# Reshaping an antibody Fv against a phage head-tail joining protein

The target is a head-tail joining protein from an unclassified member of the Caudoviricetes, the tailed phages, and the sequence may cover just one domain.

Target sequence: MAQEEFYLPGNLTGIATSGQFNGPEEDSEASVIYEHERCVAAWLEYTLENEGVSTTRRIQILPQPRNALSHSILPAGAKYRLIANVGNRGFFRGRIIY

Starting Fv: VH: QVQLVQSGAEVKKPGSSVKVSCKASGYTLSKYYLHWVRQAPGQGLEWIGWILAGYGLIEYNEKFKGKATITADESTNTAYMELSSLRSEDTAVYYCARKSKYSKLGYWGQGTLVTVSS VL: DIQMTQSPSTLSASVGDRVTITCRSSQSLLYLNGVNYLEWYQQKPGKAPKLLIYKASNLESGVPARFSGSGSGTEFTLTISSLQPDDFATYYCFQGVGRVATFGQGTKVEVK

Predicted structure:
Amino acid sequence: MAQEEFYLPGNLTGIATSGQFNGPEEDSEASVIYEHERCVAAWLEYTLENEGVSTTRRIQILPQPRNALSHSILPAGAKYRLIANVGNRGFFRGRIIY
Amino acid sequence: QVQLVQSGAEVKKPGSSVKVSCKASGYTLSKYYLHWVRQAPGQGLEWIGWILAGYGLIEYNEKFKGKATITADESTNTAYMELSSLRSEDTAVYYCARKSKYSKLGYWGQGTLVTVSS
Amino acid sequence: DIQMTQSPSTLSASVGDRVTITCRSSQSLLYLNGVNYLEWYQQKPGKAPKLLIYKASNLESGVPARFSGSGSGTEFTLTISSLQPDDFATYYCFQGVGRVATFGQGTKVEVK
């Protein structure tokens, strides 16, 4: 089981992104543990490269009925990053366990 | 060899509680998602929730929030599910299950029958 | 939540019959990698469920070749090409991609 830590501070544009990381070597369950302030929405974005063509999908983390935890399947063979809409002086932070 | 061995059948009165155990062998329980599933007599399978004990993470089906409490003891490599305020509709076989390769439920306990009789 | 609906609820069949069970999900189970995250389980009375098919069409190790899975998106089919005596059981489709995992209501395959 692997994990990635992230910290996305709010800014004047409202959109914050993490660096990319490699996901699992095989399809895996994953949990995102997070804290946030003034974060309106957040996603885990994954990108597949196939013969020079990139395709992208977003797995929604926020809004959620329940704060602090999101759960999903992470497809193997993709690159991942966090994206958040975070107000000034806010943050979206945590870790992904996969 | 991965094995999940559950505690024996229970007969309980309405209003009481029961704690079903699921002892894992052949792997470290706290490093894998462990799921709980139930099946009422003559009914289909219902997912209750999961635990990832090494990170203190638990998720419940909304239907079972307040009814089921999932825990684990890493020192004994054992997961537990406690059912509170038992009613006759809680009569079911309760299974624990673990994901195998490719995120599929490949390992199942033998099931624990909980009977609630008035 | 993703609802899983199977058809039929009960199916009467004889040894040697071709059996087809349908599962419909309320949301697409198809990911952009081209994979459908749908599973099929077999259950006999008094026993835990046994995995047959994962990723909609992949046969689990040790499962007889007469079982096959097909479909994509929101509609999926389990097929038994020539029913054997060991195949009289209840079958469930399952998804674990949503926040809450769900089973179909089950299809009982019984002797005609």

The site is mostly strand, including target S28 to S31, I33, Y46, I59, L69 to I73 and I97, with target M1, D27, R66 and P75 in loops. It mixes hydrophobic side chains with both kinds of charge.

All structures and outcomes here are computed, and none is measured. Numbering runs sequentially along each chain. Each variant is built on, and compared with, the best design so far, called the parent.

## 1. Heavy Y55W, light Y31D

In this binder, heavy Y55W with light Y31D sharply reduces predicted binding. In the parent, heavy Y55 rests against target M1 and I97, and light Y31 against target P75. The variant has no reliable placement, so its contacts are unknown. Tryptophan may be too bulky, or aspartate a poor partner for a nonpolar proline ring.

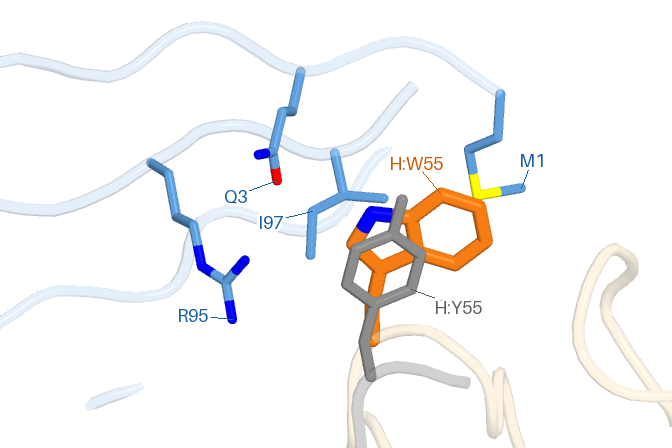
Heavy Y55W, laid onto the parent's pose near target M1 and I97, with the old side chain gray, the new one orange and target residues blue. In every panel, a dashed line is a polar contact in that particular model; the text counts only contacts that most of the models share.

## 2. Heavy W50Y, heavy L57F

With heavy W50Y and L57F, modelled engagement likely fades badly, leaving no convincing complex. These CDR-H2 positions meet adjoining parts of the site: heavy W50 lies against target H71, and heavy L57 against target I33 and L69. Both replacements are still largely hydrophobic, so shape may matter more here than general character.

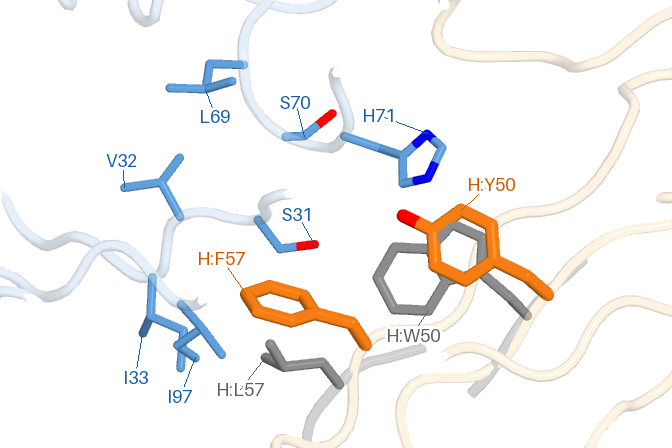
Heavy W50Y and L57F with target I33, L69 and H71.

## 3. Heavy L57H, heavy K101I

If heavy L57H and K101I are applied, predicted binding goes far down and the orientation becomes uncertain. Heavy K101 in CDR-H3 only grazes target E26. That makes heavy L57 the likelier source of trouble, since histidine offers a polar ring to the aliphatic target I33 and L69.

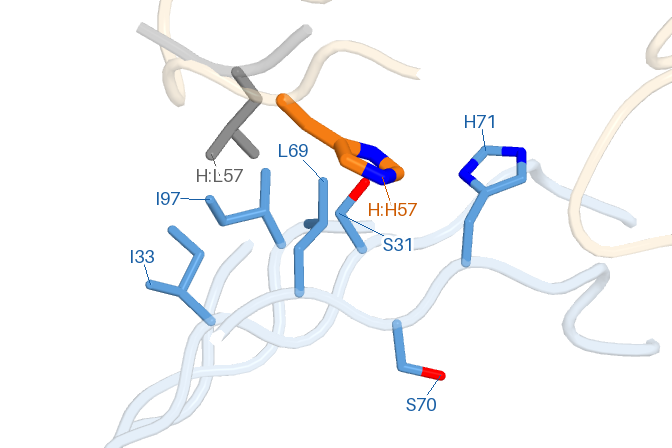
Heavy L57H, laid onto the parent's pose near target I33 and L69.

## 4. Heavy K99N, light V97M

For heavy K99N with light V97M, the computed outlook is strongly negative, with no settled binding mode. Heavy K99 lies along target E29, and light V97 touches target I73. Methionine preserves a hydrophobic partner for the isoleucine, whereas asparagine gives up both reach and positive charge beside the glutamate, which seems the more disruptive change.

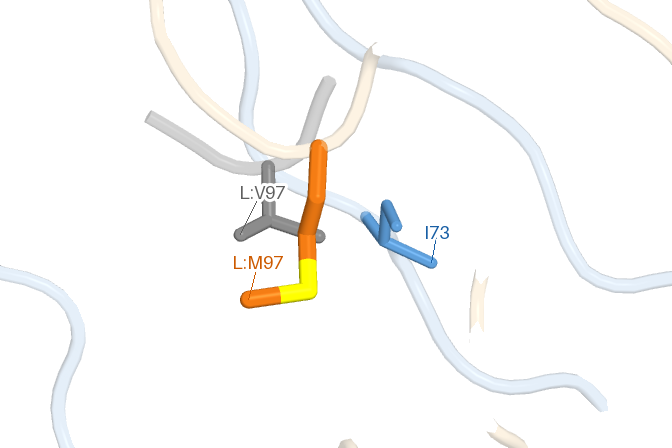
Light V97M beside target I73.

## 5. Heavy Y102R, light N33D

Per the model, heavy Y102R with light N33D probably impairs recognition severely, and the Fv cannot be placed with confidence. Heavy Y102 merely brushes target E26 and D27, as light N33 does target L48 and P75. Such slight contacts do not explain the loss.

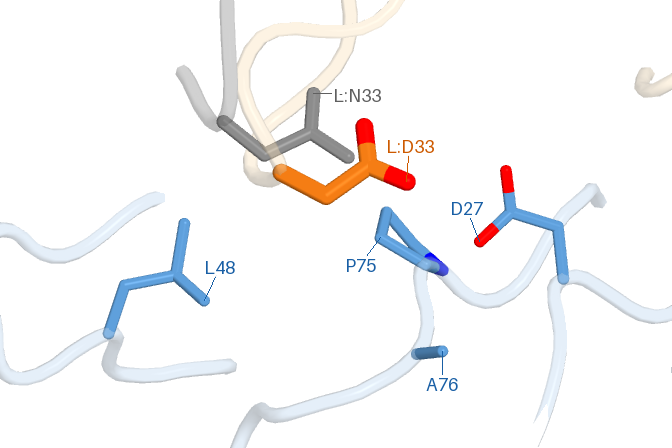
Light N33D, laid onto the parent's pose near target D27, L48 and P75.

## 6. Heavy K31L, heavy L57F

The heavy K31L and L57F changes seem to hurt predicted binding greatly, leaving the complex ill defined. Heavy K31 in CDR-H1 hardly reaches target M1. Phenylalanine at heavy 57 has now fared poorly with two different companions, suggesting that a rigid ring fits badly against target I33 and L69.

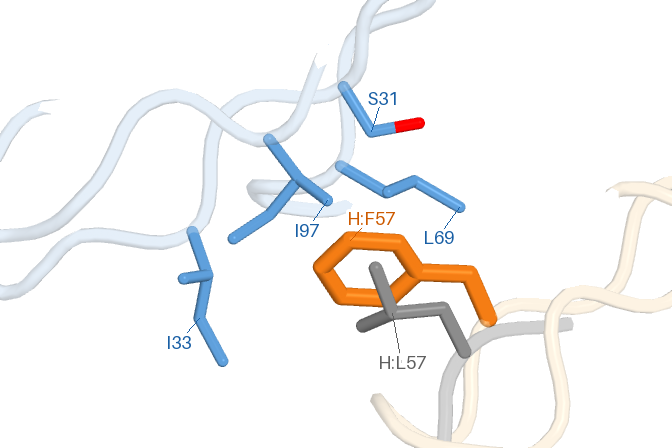
Heavy L57F with target S31, I33, L69 and I97.

## 7. Light L32G, light V97M

In this binder, light L32G with V97M boosts predicted binding, and the variant becomes the parent. Light L32 in CDR-L1 leans on target T56 and R57; the glycine gives that up and hydrogen-bonds through its backbone to target Y46. Neighboring light Y31 gains contact with target I59 and a hydrogen bond to the backbone of target I73. Removing the side chain may let the loop settle closer.

Light M97 keeps the contact with target I73, though its share of the gain is unknown. Its acceptance here points toward heavy K99N as the problem in variant 4.

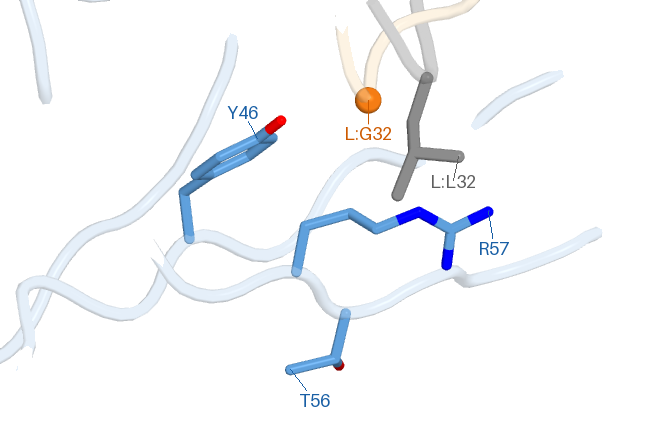
Light L32G with target Y46, T56 and R57.

## 8. Heavy K104P, light M97G

With heavy K104P and light M97G, modelled engagement likely fades, and the parent stays. Proline at heavy 104 still touches target E29 but cannot make the lysine's salt bridge. Glycine at light 97 only skims target H71, S72 and I73, where methionine packs against the isoleucine.

Light Y31 also loses its new contacts with target I59 and I73, although heavy W50 picks up target L69. A hydrophobic side chain at light 97 may help seat CDR-L1, but the lost salt bridge could also contribute.

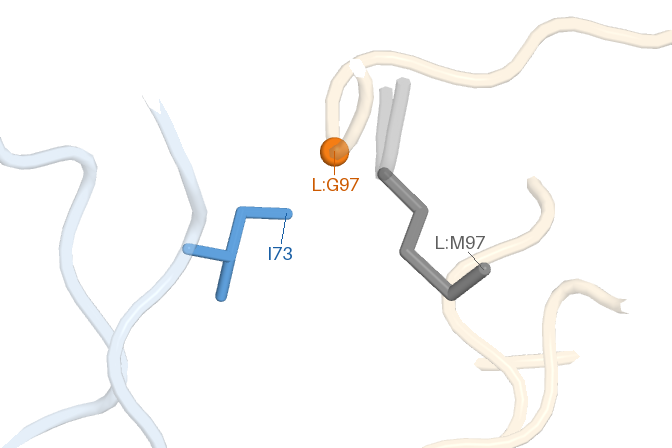
Light M97G beside target I73.

## 9. Heavy S103M, light Y31R, light R99Q

If heavy S103M, light Y31R and light R99Q are applied, predicted binding goes up, and all three are carried forward. Heavy S103 has no consistent contact, while the longer methionine reaches across target D27, S28, E29 and I73. Light R31 retains target I59, P75 and the hydrogen bond to the target I73 backbone, trading packing on that residue for target Y46. Arginine suits this job, with a long stem for packing and a donor at its tip.

Light R99, also without a stable partner, sits near the like-charged target R66 in the starting design. Neutral glutamine settles against target R66 and S70 and hydrogen-bonds to the backbone of target L69 and H71.

Elsewhere, heavy W50 and E59 gain target L69, and the heavy Y60 backbone bonds to target R66. Heavy H35 loses its hydrogen bond to target E29, and heavy K101 its contact with target E26. Each replacement makes new contacts, so none can take sole credit.

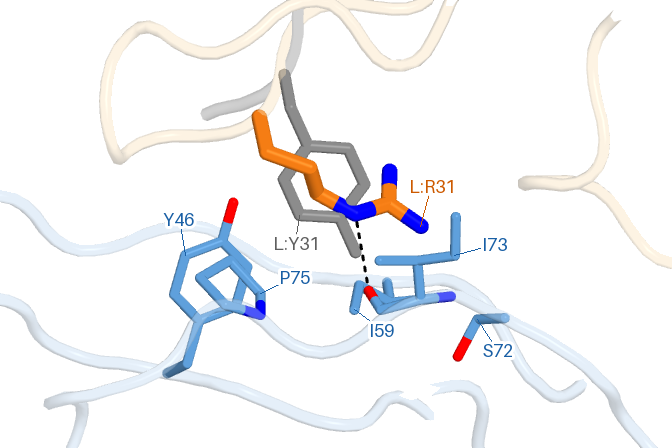
Light Y31R with target Y46, I59, I73 and P75.

## 10. Heavy L57Q, heavy I58Y

For heavy L57Q with I58Y, the computed outlook is very poor, with no dependable docking geometry. Heavy L57 now rests on target I33, while heavy I58 only glances off target L69. Glutamine puts a polar amide against that hydrophobic contact, and the larger tyrosine could also disturb CDR-H2.

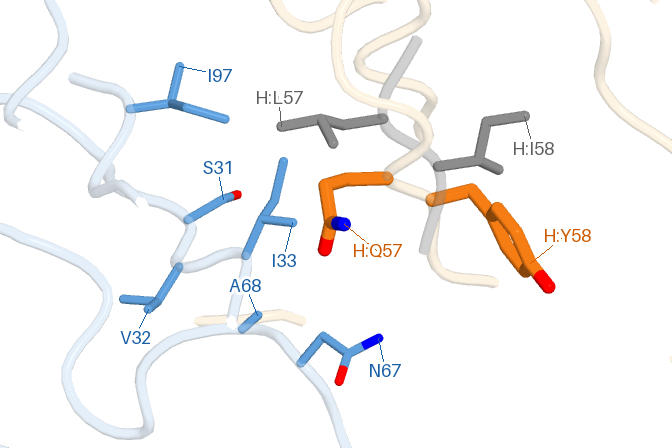
Heavy L57Q and I58Y with target S31, I33 and I97.

## 11. Heavy Y33T, heavy Y55T

Per the model, heavy Y33T with Y55T probably impairs recognition drastically, and no clear complex emerges. Heavy Y33 in CDR-H1 lies against target M1, E29 and H71 and hydrogen-bonds to both the side chain and backbone of target S31. Heavy Y55 covers target M1 and I97. Threonine keeps a hydroxyl but probably lacks the reach and surface for either role.

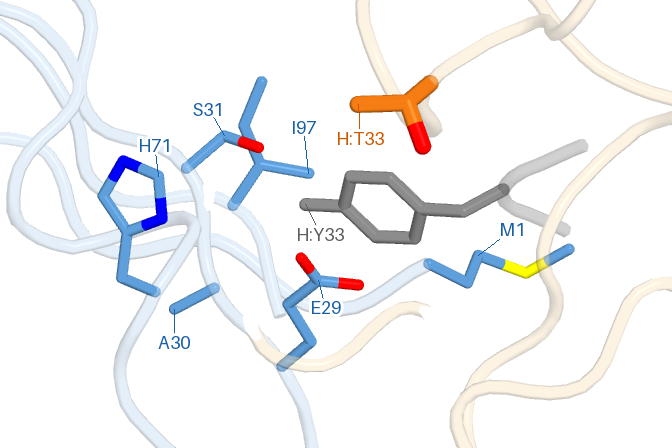
Heavy Y33T with target M1, E29, S31 and H71.

## 12. Heavy K104P, light G34N

The heavy K104P and light G34N changes seem to help predicted binding, giving a new parent. Neither position holds a lasting target contact before or after, so any effect is presumably indirect, perhaps through loop conformation. Heavy H35 regains its hydrogen bond to target E29, and light M97 forms a backbone-to-backbone bond with target I73, while heavy Y60 loses its bond to target R66.

Unlike in variant 8, heavy K104 has no salt bridge to surrender and light M97 stays in place. Either difference could explain why the same proline fares differently.

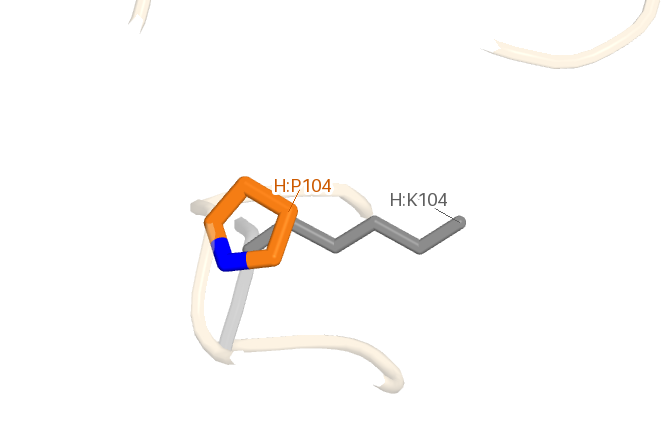
Heavy K104P, with no target residue close enough to draw.

## 13. Heavy L57R, heavy K99E

In this binder, heavy L57R with K99E reduces predicted binding steeply, and the arrangement of the complex becomes doubtful. Arginine brings charge and length to the hydrophobic contact with target I33. Glutamate at heavy 99 would put a negative charge against target E29. Either could account for the result.

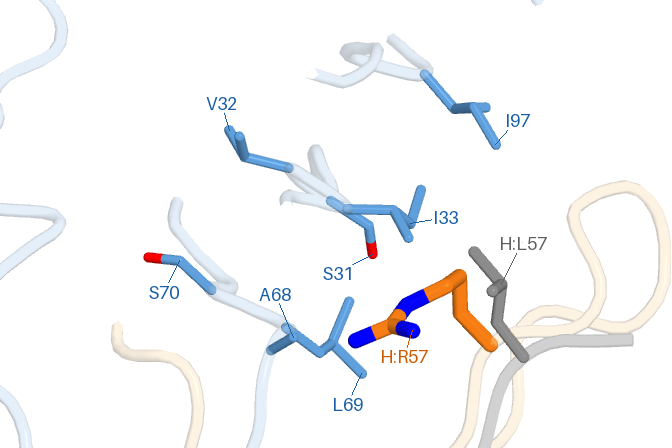
Heavy L57R, laid onto the parent's pose near target I33 and L69.

## 14. Heavy K31E, light N33M, light E60Q

With heavy K31E, light N33M and light E60Q, modelled engagement likely remains steady, and the parent is kept. Heavy 31 grazes target M1 with either charge, and light 60 makes no persistent contact. Light N33 touches target P75, whereas methionine lies against target L48 and T55.

Light L30 and the light G32 backbone pick up target R57, but light M97 loses its backbone bond to target I73. Gains and losses appear to cancel.

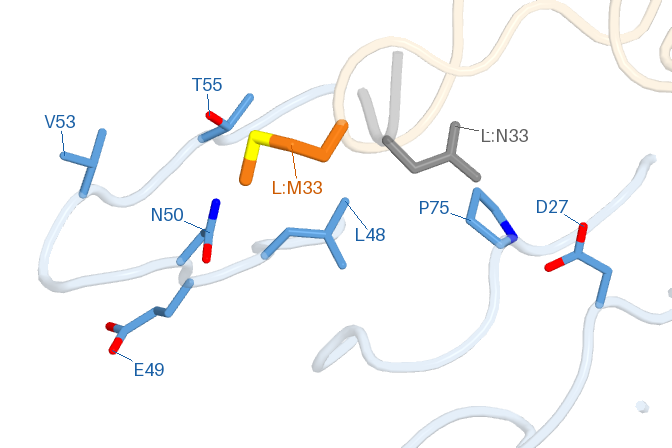
Light N33M with target L48, T55 and P75.

## 15. Heavy L57S, heavy I58V, light G32K

If heavy L57S, heavy I58V and light G32K are applied, predicted binding drops heavily, with no trustworthy placement. Serine is probably too small and polar to cover target I33, while the change at heavy 58, marginal to target L69, is conservative. Lysine at light 32 may disturb the glycine's backbone bond to target Y46, and it adds positive charge near target R57.

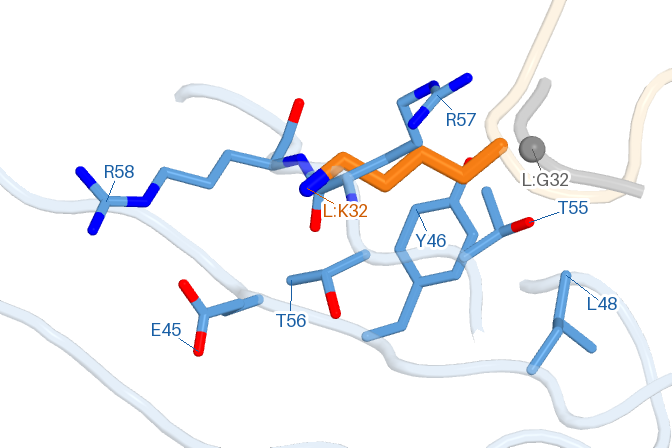
Light G32K, laid onto the parent's pose near target Y46 and R57.

## 16. Heavy K31E, light G98T

For heavy K31E with light G98T, the computed outlook is likely neutral, so neither is kept. Heavy 31 again just brushes target M1. Threonine at light 98 loses the glycine's backbone hydrogen bond to target H71, but light Q99 makes a backbone-to-backbone bond there, which may compensate. Heavy L57 takes over target L69 from heavy E59, and light D1 loses a salt bridge with target R66.

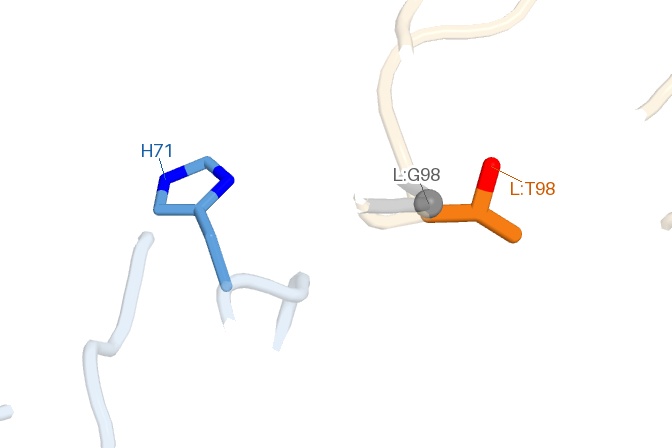
Light G98T beside target H71.

## 17. Heavy Y33S, heavy L57V

Per the model, heavy Y33S with L57V probably impairs recognition by a wide margin, leaving the binding mode unresolved. Serine is unlikely to span target M1, E29 and H71 or reach target S31 as the tyrosine does. Valine remains aliphatic but may fall short of target I33.

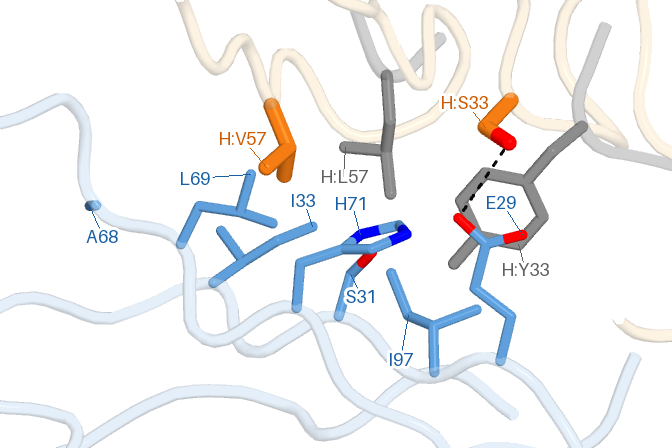
Heavy Y33S and L57V with target E29, S31, I33 and H71.

## 18. Heavy Y33I, light Y37D

The heavy Y33I and light Y37D changes seem to hurt predicted binding badly, and no credible complex results. Isoleucine has no hydroxyl for target S31. Light Y37 in CDR-L1 hydrogen-bonds to target D27 and lies against it and target I73; aspartate would remove that ring and set one acid beside another.

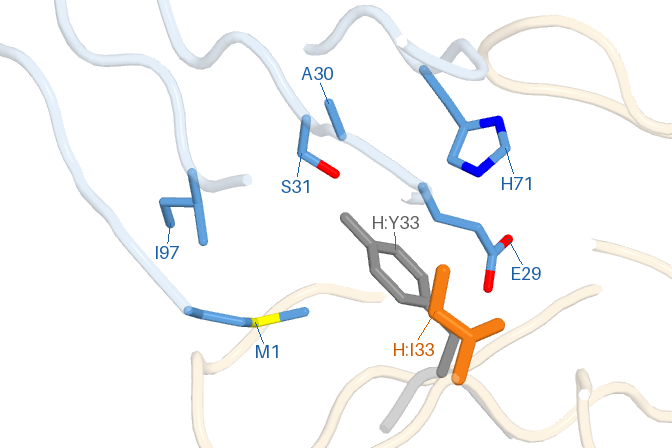
Heavy Y33I, laid onto the parent's pose near target E29, S31 and H71.

## What this target wants

The best design is variant 12, with a confidently modelled interface and far better predicted binding than the start. It carries heavy S103M and K104P, and light Y31R, L32G, G34N, V97M and R99Q.

Final Fv: VH: QVQLVQSGAEVKKPGSSVKVSCKASGYTLSKYYLHWVRQAPGQGLEWIGWILAGYGLIEYNEKFKGKATITADESTNTAYMELSSLRSEDTAVYYCARKSKYMPLGYWGQGTLVTVSS VL: DIQMTQSPSTLSASVGDRVTITCRSSQSLLRGNNVNYLEWYQQKPGKAPKLLIYKASNLESGVPARFSGSGSGTEFTLTISSLQPDDFATYYCFQGMGQVATFGQGTKVEVK

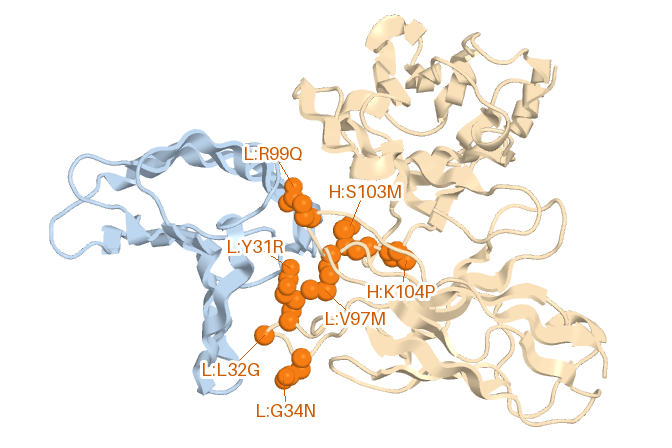
The final complex, with the target pale blue, the binder pale orange and side chains that differ from the start as orange spheres.

Because replacements always come in groups, preferences at single positions are inferences. On the heavy chain, the predictions favor keeping Y33 for its ring and its hydrogen bonds to target S31, and L57 as a medium-sized aliphatic partner for target I33. Every variant altering either fares far worse. They also favor aromatic heavy W50 against target L69 and H71, aromatic heavy Y55 against target M1 and I97, and positive heavy K99 beside target E29.

The predicted gains gather around the target strand from L69 to I73. Its backbone takes hydrogen bonds from long polar side chains at light R31 and Q99, while flexible hydrophobic ones at heavy M103 and light M97 cover target I73. Glycine at light 32 appears to let the loop approach target Y46, and light Y37 and K55 complement target D27. Heavy 31 and light 60 seem more forgiving.

The predictions argue against shrinking the contacting tyrosines, putting rings or polar groups at heavy 57, stripping the side chain from light 97, and placing acids against target D27 or E29.